Editing a nanobody against the ribosome-associated translation inhibitor RaiA

The target was RaiA from the Patescibacteria group: MHVDIKTKGIELTEAIRSAVEQRLAKLESELERFGTAVSLEAVVGKTTEHHNKGPFFRAELRVGLPGKFVYAEAEDEDLYVAIREAKDRARRQILDYKSKFDDQTRVTNNQSSLELLHDQETHSEEF

The starting binder was a nanobody (VHH): DVQLVESGGGLVQAGGSLRLSCAASGFTFSSSNMYWGRQAPGKGREWVSFISSKGGSTAYASSVKGRFTISRDNAKNTLYLQMNNLKPEDTALYYCAKQDFSGRSSSESWGQGTQVTVSS

Here is the predicted structure of the unmutated complex.
């Protein structure tokens, strides 16, 4: 899987592309288990808001998952710190989703479909 | 307490349009990312569209891209979804959601939803 990288207010240099890809490599690996319908987009660049402290950089991560959209952002005076912070925030949300996804997969694979059917029978057995 | 109230749903013919609204209260709307989701009968929830707190970043599910437009009015604490060229497969309960960030996991708040039914 490849991250789709966009920039805002800066050029997408090979250095920036490589730095984004390197910092997101573990996240990309973790996303592979959710199938081919998963998307990962990074938007990196300068903030659009006025600041008296000089230029701030912003990183956004947009992750499309089955049944969930994950959005995370961070700003920092250092672009690569902003990327790392956004990645960490997105990863925390994805790990929570991953836990729920693993439970559904385990249910399917480990006869939890039978447990689900038993739950439906118990719910409907009022007699 | 967070409160999200959707409106603007209804019965519409295929090819028609609807505009959904989500009135928000109990939190700082202008600091919150928002999205629309939907759930069709007998199916799981799916995300539809996303908008960042300031409105500068939007995203759409591929099934609605080019037909739906998300927007927000931070002065009115209201989220919108303009739905054009509606199709029967768009029939669902549509809900808005506030995206929380709590540091360890996202906590999301949902409205009760507004029904959209698209007839052929």

The site lay mostly on RaiA's strands, where charged residues such as Arg58, Glu60 and Arg62 accompanied Val43, Val44 and the aromatic Phe69 and Tyr71. It also took in the target's loop residues Thr47 and Thr48, and Gln93 on a helix. Numbering runs sequentially along each chain and follows no antibody scheme.

All structures and outcomes here were computed, and none was checked by experiment. Each design was made from, and compared with, the best one so far, called the baseline.

The first design put tryptophan in place of Gly55 in the binder's CDR2, and it was more likely to bind, by the model. The starting nanobody had no reliable placement on RaiA, whereas Trp55 now lay against the target's Lys8, Val43, Val44, Gly45, Arg58 and Glu60. Glycine has no side chain, while a broad indole ring can cover both valines and the carbon stems of charged residues, so it plausibly gave the loop an anchor. This became the baseline.

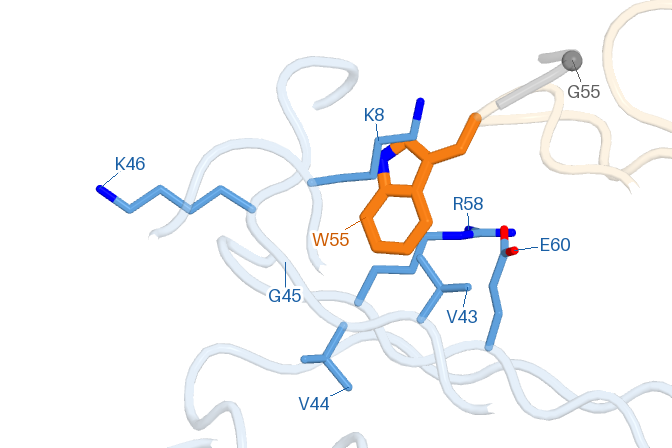
Tryptophan in place of Gly55 near target Lys8, Val43, Val44, Arg58 and Glu60, with the old binder laid onto the new pose (old residue gray, new orange, target blue). Only one of the repeated predictions is pictured each time, with dashes for its possible hydrogen bonds; the text goes by what most predictions agree on, which may be fewer bonds.

Next came alanine in place of Ser32 in CDR1, glycine in place of Trp55 and aspartate in place of Gln99 in CDR3. Together they were expected to hurt. The pose moved, Gly55 held none of the tryptophan's contacts, and binder Lys54 stopped packing against target Arg58. Position 32 had no lasting contact either way, and position 99 only grazed RaiA. Losing the ring was the likeliest cause, though the edits were not separated.

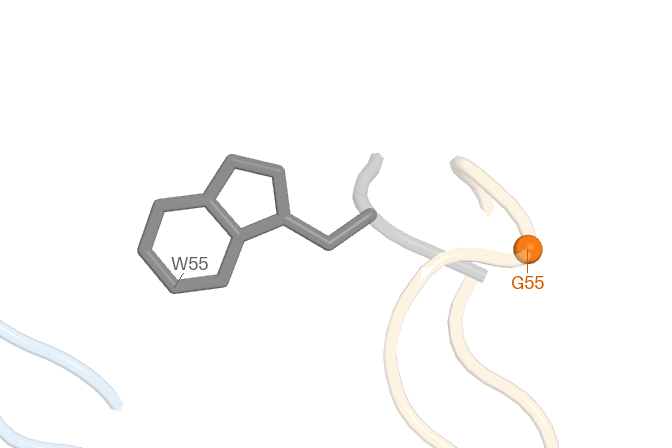
Glycine in place of Trp55, with the old binder laid onto the new pose and no target residue near enough to draw.

With glutamine in place of Trp55, histidine in place of Ser57 and tryptophan in place of Arg104, the nanobody was far less likely to bind, by the model. It could no longer be placed with confidence. Besides the Trp55 packing, the baseline had hydrogen bonds from Ser57 in CDR2 to target Glu60 and Arg62, and Arg104 in CDR3 rested on target Arg92. Any of these losses could have mattered.

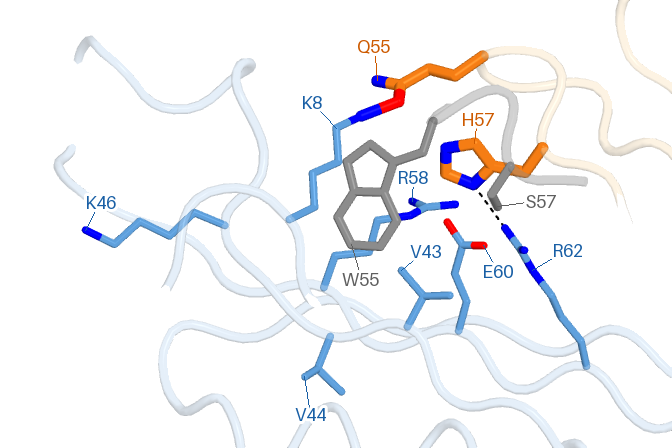
Glutamine in place of Trp55 and histidine in place of Ser57, with target Val43, Val44, Arg58, Glu60 and Arg62.

Another design combined tyrosine in place of Phe50, glutamine in place of Arg104 and proline in place of Ser107. This was expected to hurt badly, and no dependable pose emerged even with Trp55 present. Phe50 in CDR2 had sat against target Phe69 and Tyr71, where an added hydroxyl might fit poorly. Ser107 had no regular contact, but proline could have reshaped CDR3, and the arginine that met target Arg92 was gone too. The blame could not be assigned.

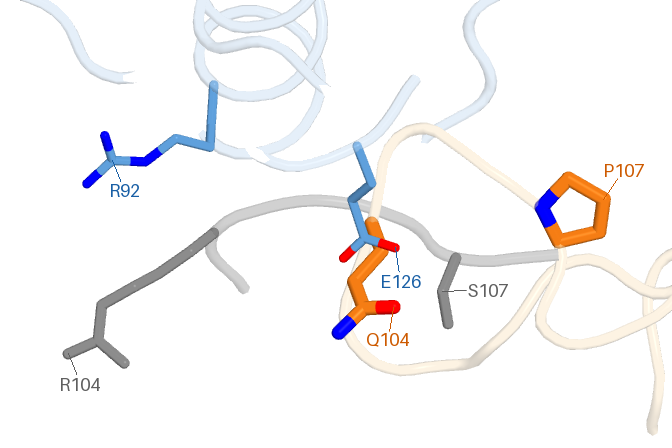
Glutamine in place of Arg104 and proline in place of Ser107, laid onto the earlier pose beside target Arg92 and Glu126.

Aspartate in place of Ser52, alone in CDR2, made binding less likely, by the model. The serine had packed against target Tyr71. Aspartate kept that contact and formed a salt bridge with target Arg62, but it also sat near the negative Glu60, and the pose shifted. Repulsion or the extra bulk may have outweighed the new ion pair.

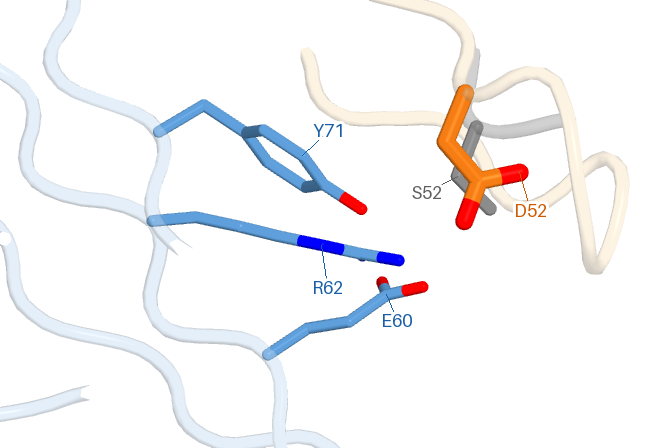
Aspartate in place of Ser52, among target Glu60, Arg62 and Tyr71.

Histidine in place of Phe101 in CDR3 was expected neither to help nor to hurt. The phenylalanine had only brushed target Tyr71 and Gln93, and the histidine only brushed Glu73. Neither ring seemed to contribute much there, and the baseline kept Phe101.

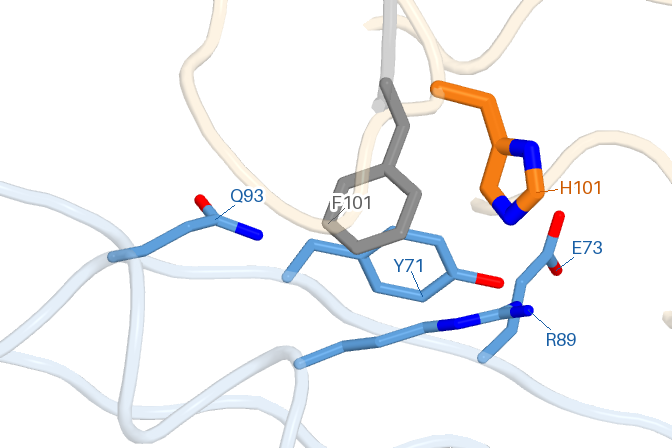
Histidine in place of Phe101, near target Tyr71, Glu73, Arg89 and Gln93.

Tyrosine in place of Ser52 was expected to hurt. The ring reached target Arg62 and Phe69 as well as Tyr71, but the binder moved, losing the hydrogen bond from its Ser57 to target Glu60 and the one from its Thr58 backbone to target Arg62. Taken with the aspartate result, this suggested that position 52 needed to stay small for its neighbors to sit properly against the strands.

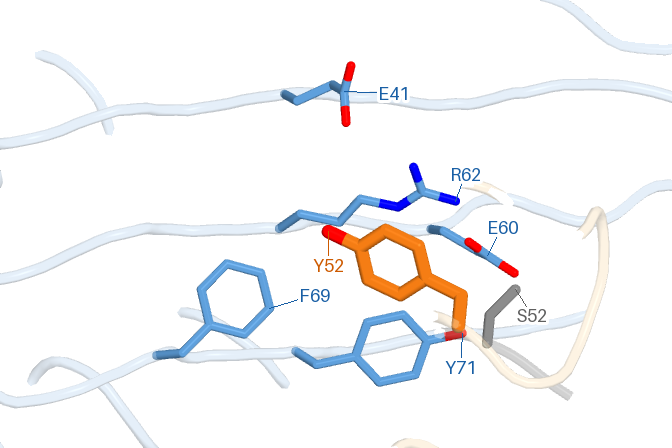
Tyrosine in place of Ser52, with target Glu60, Arg62, Phe69 and Tyr71.

Arginine in place of Lys54 in CDR2 left the nanobody about as likely to bind, by the model. Both residues formed a salt bridge with target Glu75, and both lay against Arg58 despite sharing its positive charge. Arginine added packing on target Glu49 but presumably faced the same electrostatic compromise. It was not carried forward.

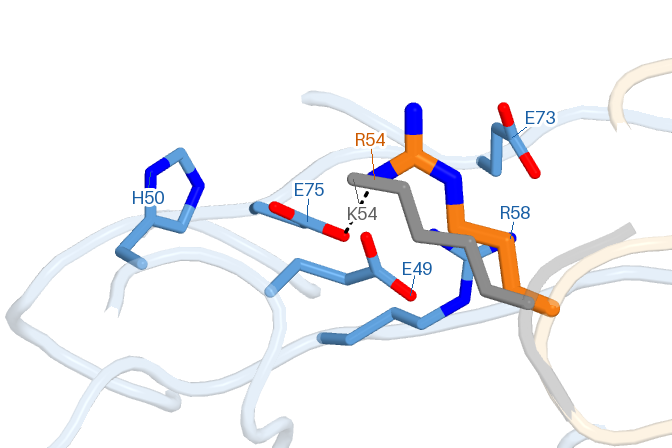
Arginine in place of Lys54, near target Glu49, Arg58 and Glu75.

Tyrosine in place of Trp55 made no clear difference to predicted binding. In a shifted pose, it kept target Arg58 and Glu60, left Lys8 and the Val43 to Gly45 stretch, packed against Glu73 and hydrogen-bonded to Glu75. Binder Lys54 lost its packing on Arg58, and Thr58 its backbone bond to Arg62. Another aromatic residue could apparently compensate through different contacts, but Trp55 stayed.

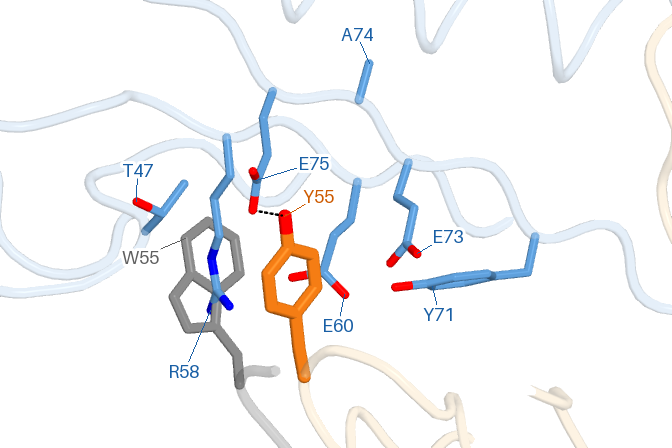
Tyrosine in place of Trp55, with target Arg58, Glu60, Glu73 and Glu75.

The following design carried lysine in place of Asn33, aspartate in place of Trp55 and tryptophan in place of Phe101. By the model, it was much less likely to bind. Asn33 in CDR1 had rested on target Tyr71, Phe101 had been marginal, and aspartate put a short, negative side chain where the indole had met target Glu60. That looked unfavorable, but without a credible pose the individual effects remained unknown.

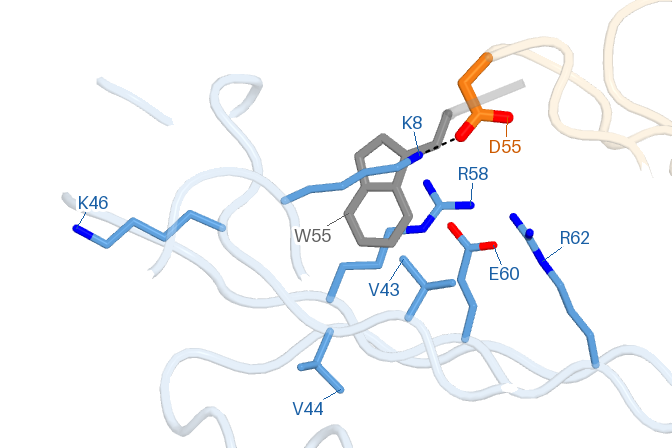
Aspartate in place of Trp55, with target Lys8, Val43, Val44, Arg58 and Glu60.

Glutamine in place of Trp55, serine in place of Phe101 and isoleucine in place of Ser106 were, as a set, expected to hurt. Gln55 hardly reached target Arg58, and Ser101 stayed peripheral. As the pose moved, Ile106 packed against target Gln93 and binder Gln99 bonded to the backbone of Phe69, while binder Asn33 and Lys54 lost their packing on Tyr71 and Arg58. The CDR3 gains apparently could not cover the losses elsewhere.

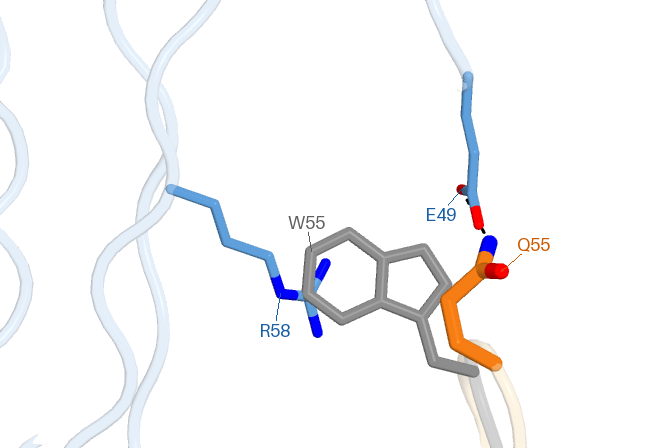
Glutamine in place of Trp55 near target Glu49 and Arg58, with the old binder laid onto the new pose.

Then came tyrosine in place of Lys54, histidine in place of Ser102 and threonine in place of Ser105, a combination expected to help. Tyr54 gave up the salt bridge to target Glu75 but packed against Thr47 and Arg58. A neutral ring can lie along an arginine without the repulsion that lysine brings. Neither His102 nor Thr105 touched RaiA consistently, although Ser105 had grazed target Asp96. The contacts pointed to position 54 without proving it, and all three edits entered the baseline.

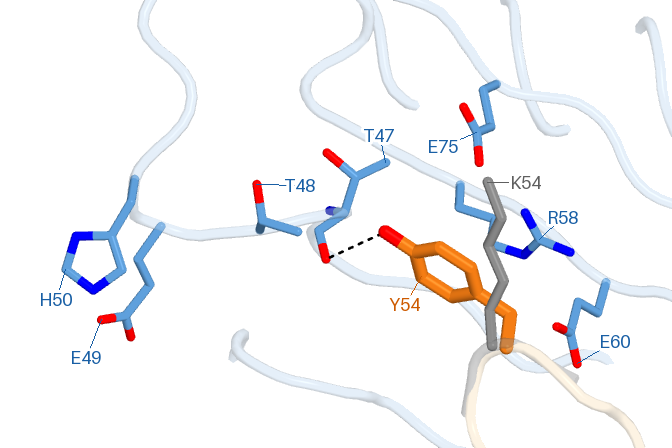
Tyrosine in place of Lys54, with target Thr47, Thr48, Arg58 and Glu75.

Aspartate in place of Ser31 in CDR1 left the modelled chance of binding essentially unchanged. Neither residue made a lasting contact with RaiA, so the added charge probably had little to act on. Ser31 was retained.

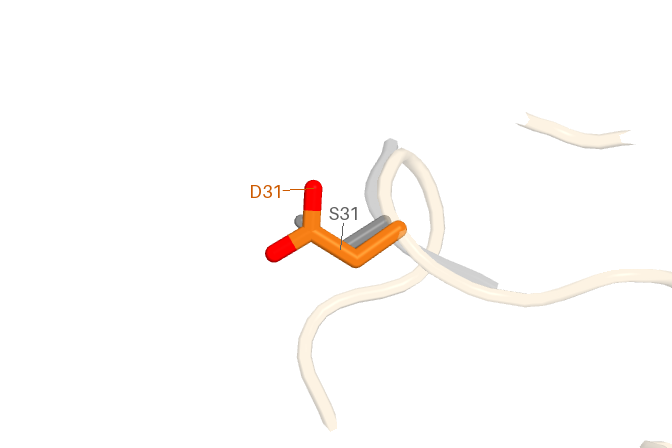
Aspartate in place of Ser31, with no target residue near enough to draw.

Putting lysine back in place of Tyr54 made the design less likely to bind, by the model. The lysine formed salt bridges with target Glu49 and Glu75, but it lost Thr47 and again brought positive charge next to Arg58. Because His102 and Thr105 were still present, this isolated the benefit of the tyrosine, which stayed. Its packing appeared to be worth more than the ion pairs, which often gain little when exposed to water.

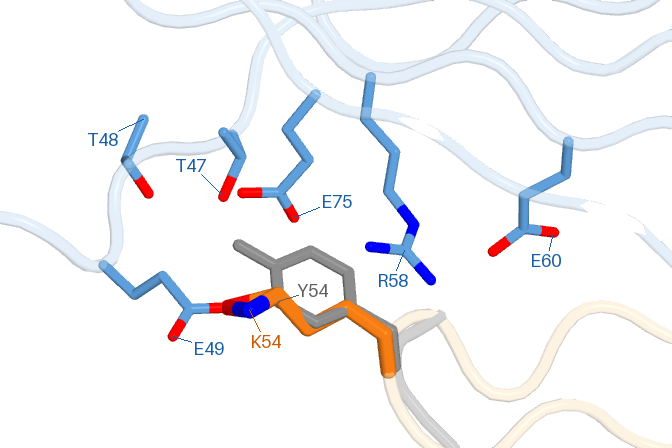
Lysine in place of Tyr54, with target Thr47, Glu49, Arg58 and Glu75.

A design with tyrosine in place of Ser52, leucine in place of Tyr54 and glutamine in place of Thr58 was less likely to bind, by the model. Tyr52 again met target Arg62, Phe69 and Tyr71 in a shifted pose. Leu54 kept Arg58 but not Thr47, position 58 lost its backbone bond to Arg62, and the binder's framework Trp47 left target Gly64. New hydrogen bonds from binder Gln99 to target Gln93 and the Tyr71 backbone, plus Phe101 packing on target Ala72, did not make up the difference. Only Tyr52 had also been tried alone.

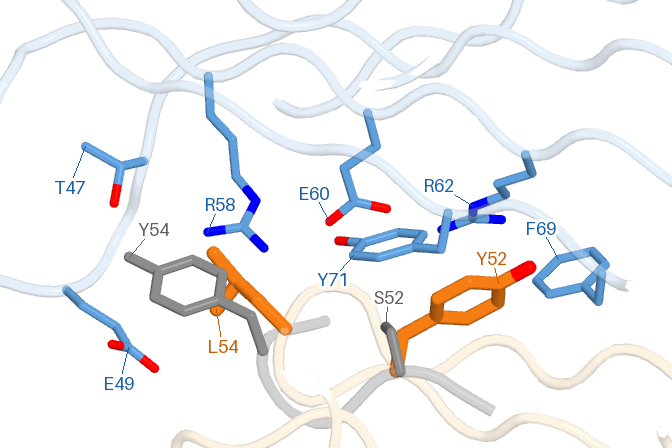
Leucine in place of Tyr54 and tyrosine in place of Ser52, with target Thr47, Arg58, Arg62, Phe69 and Tyr71.

Methionine in place of Gln99 in CDR3 was expected to help. Glutamine had only skimmed target Phe69 and Tyr71, whereas methionine settled against Phe69, and binder His102 gained a backbone hydrogen bond to target Gln93. A flexible, nonpolar side chain probably suited the phenyl ring better than a polar amide did. The edit was kept.

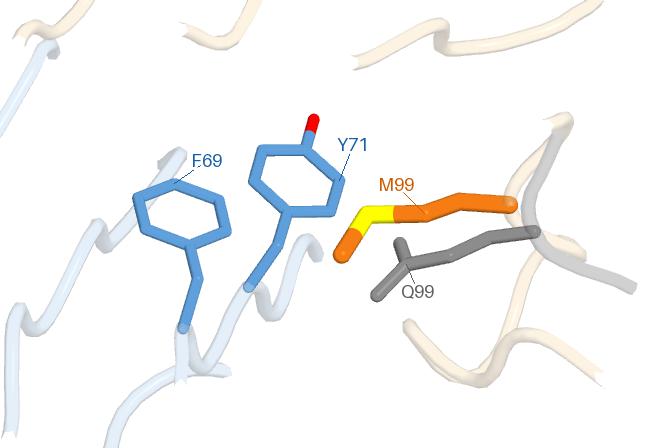
Methionine in place of Gln99, beside target Phe69 and Tyr71.

That design was the best overall, differing from the start by Tyr54, Trp55, Met99, His102 and Thr105. By the model it was far more likely to bind than the starting nanobody, though confidence in its interface was only moderate.

Its sequence was: DVQLVESGGGLVQAGGSLRLSCAASGFTFSSSNMYWGRQAPGKGREWVSFISSYWGSTAYASSVKGRFTISRDNAKNTLYLQMNNLKPEDTALYYCAKMDFHGRTSSESWGQGTQVTVSS

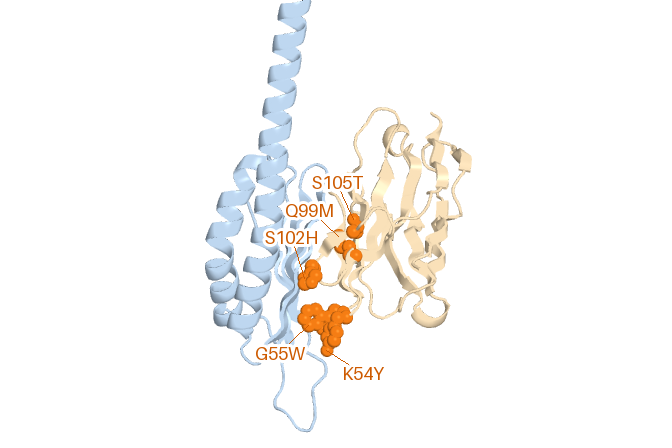
The whole final complex, with RaiA pale blue, the nanobody pale orange and the side chains that differ from the start as orange spheres.

For this target, the predictions favored an interface carried by CDR2. Binder position 55 did best with an aromatic residue: tryptophan covered the patch around target Val43, Arg58 and Glu60, and tyrosine did about as well in another pose. Position 54 favored tyrosine over a positive charge beside target Arg58, and in the final complex Tyr54 also hydrogen-bonded to target Thr48. Position 52 favored the small serine, which ended up bonded to target Glu60, while the backbone of binder Ser57 and Thr58 held target Arg62.

The target's Phe69 and Tyr71 were covered by binder Asn33, Trp47, Phe50, Ala59 and Met99, with the nonpolar methionine preferred to glutamine. Binder Lys65 added a framework salt bridge to target Glu41, and the His102 backbone reached target Gln93. The predictions argued against bulk or negative charge at 52 and lysine at 54. They also disfavored glycine, glutamine or aspartate at 55, though the latter two were seen only alongside other edits.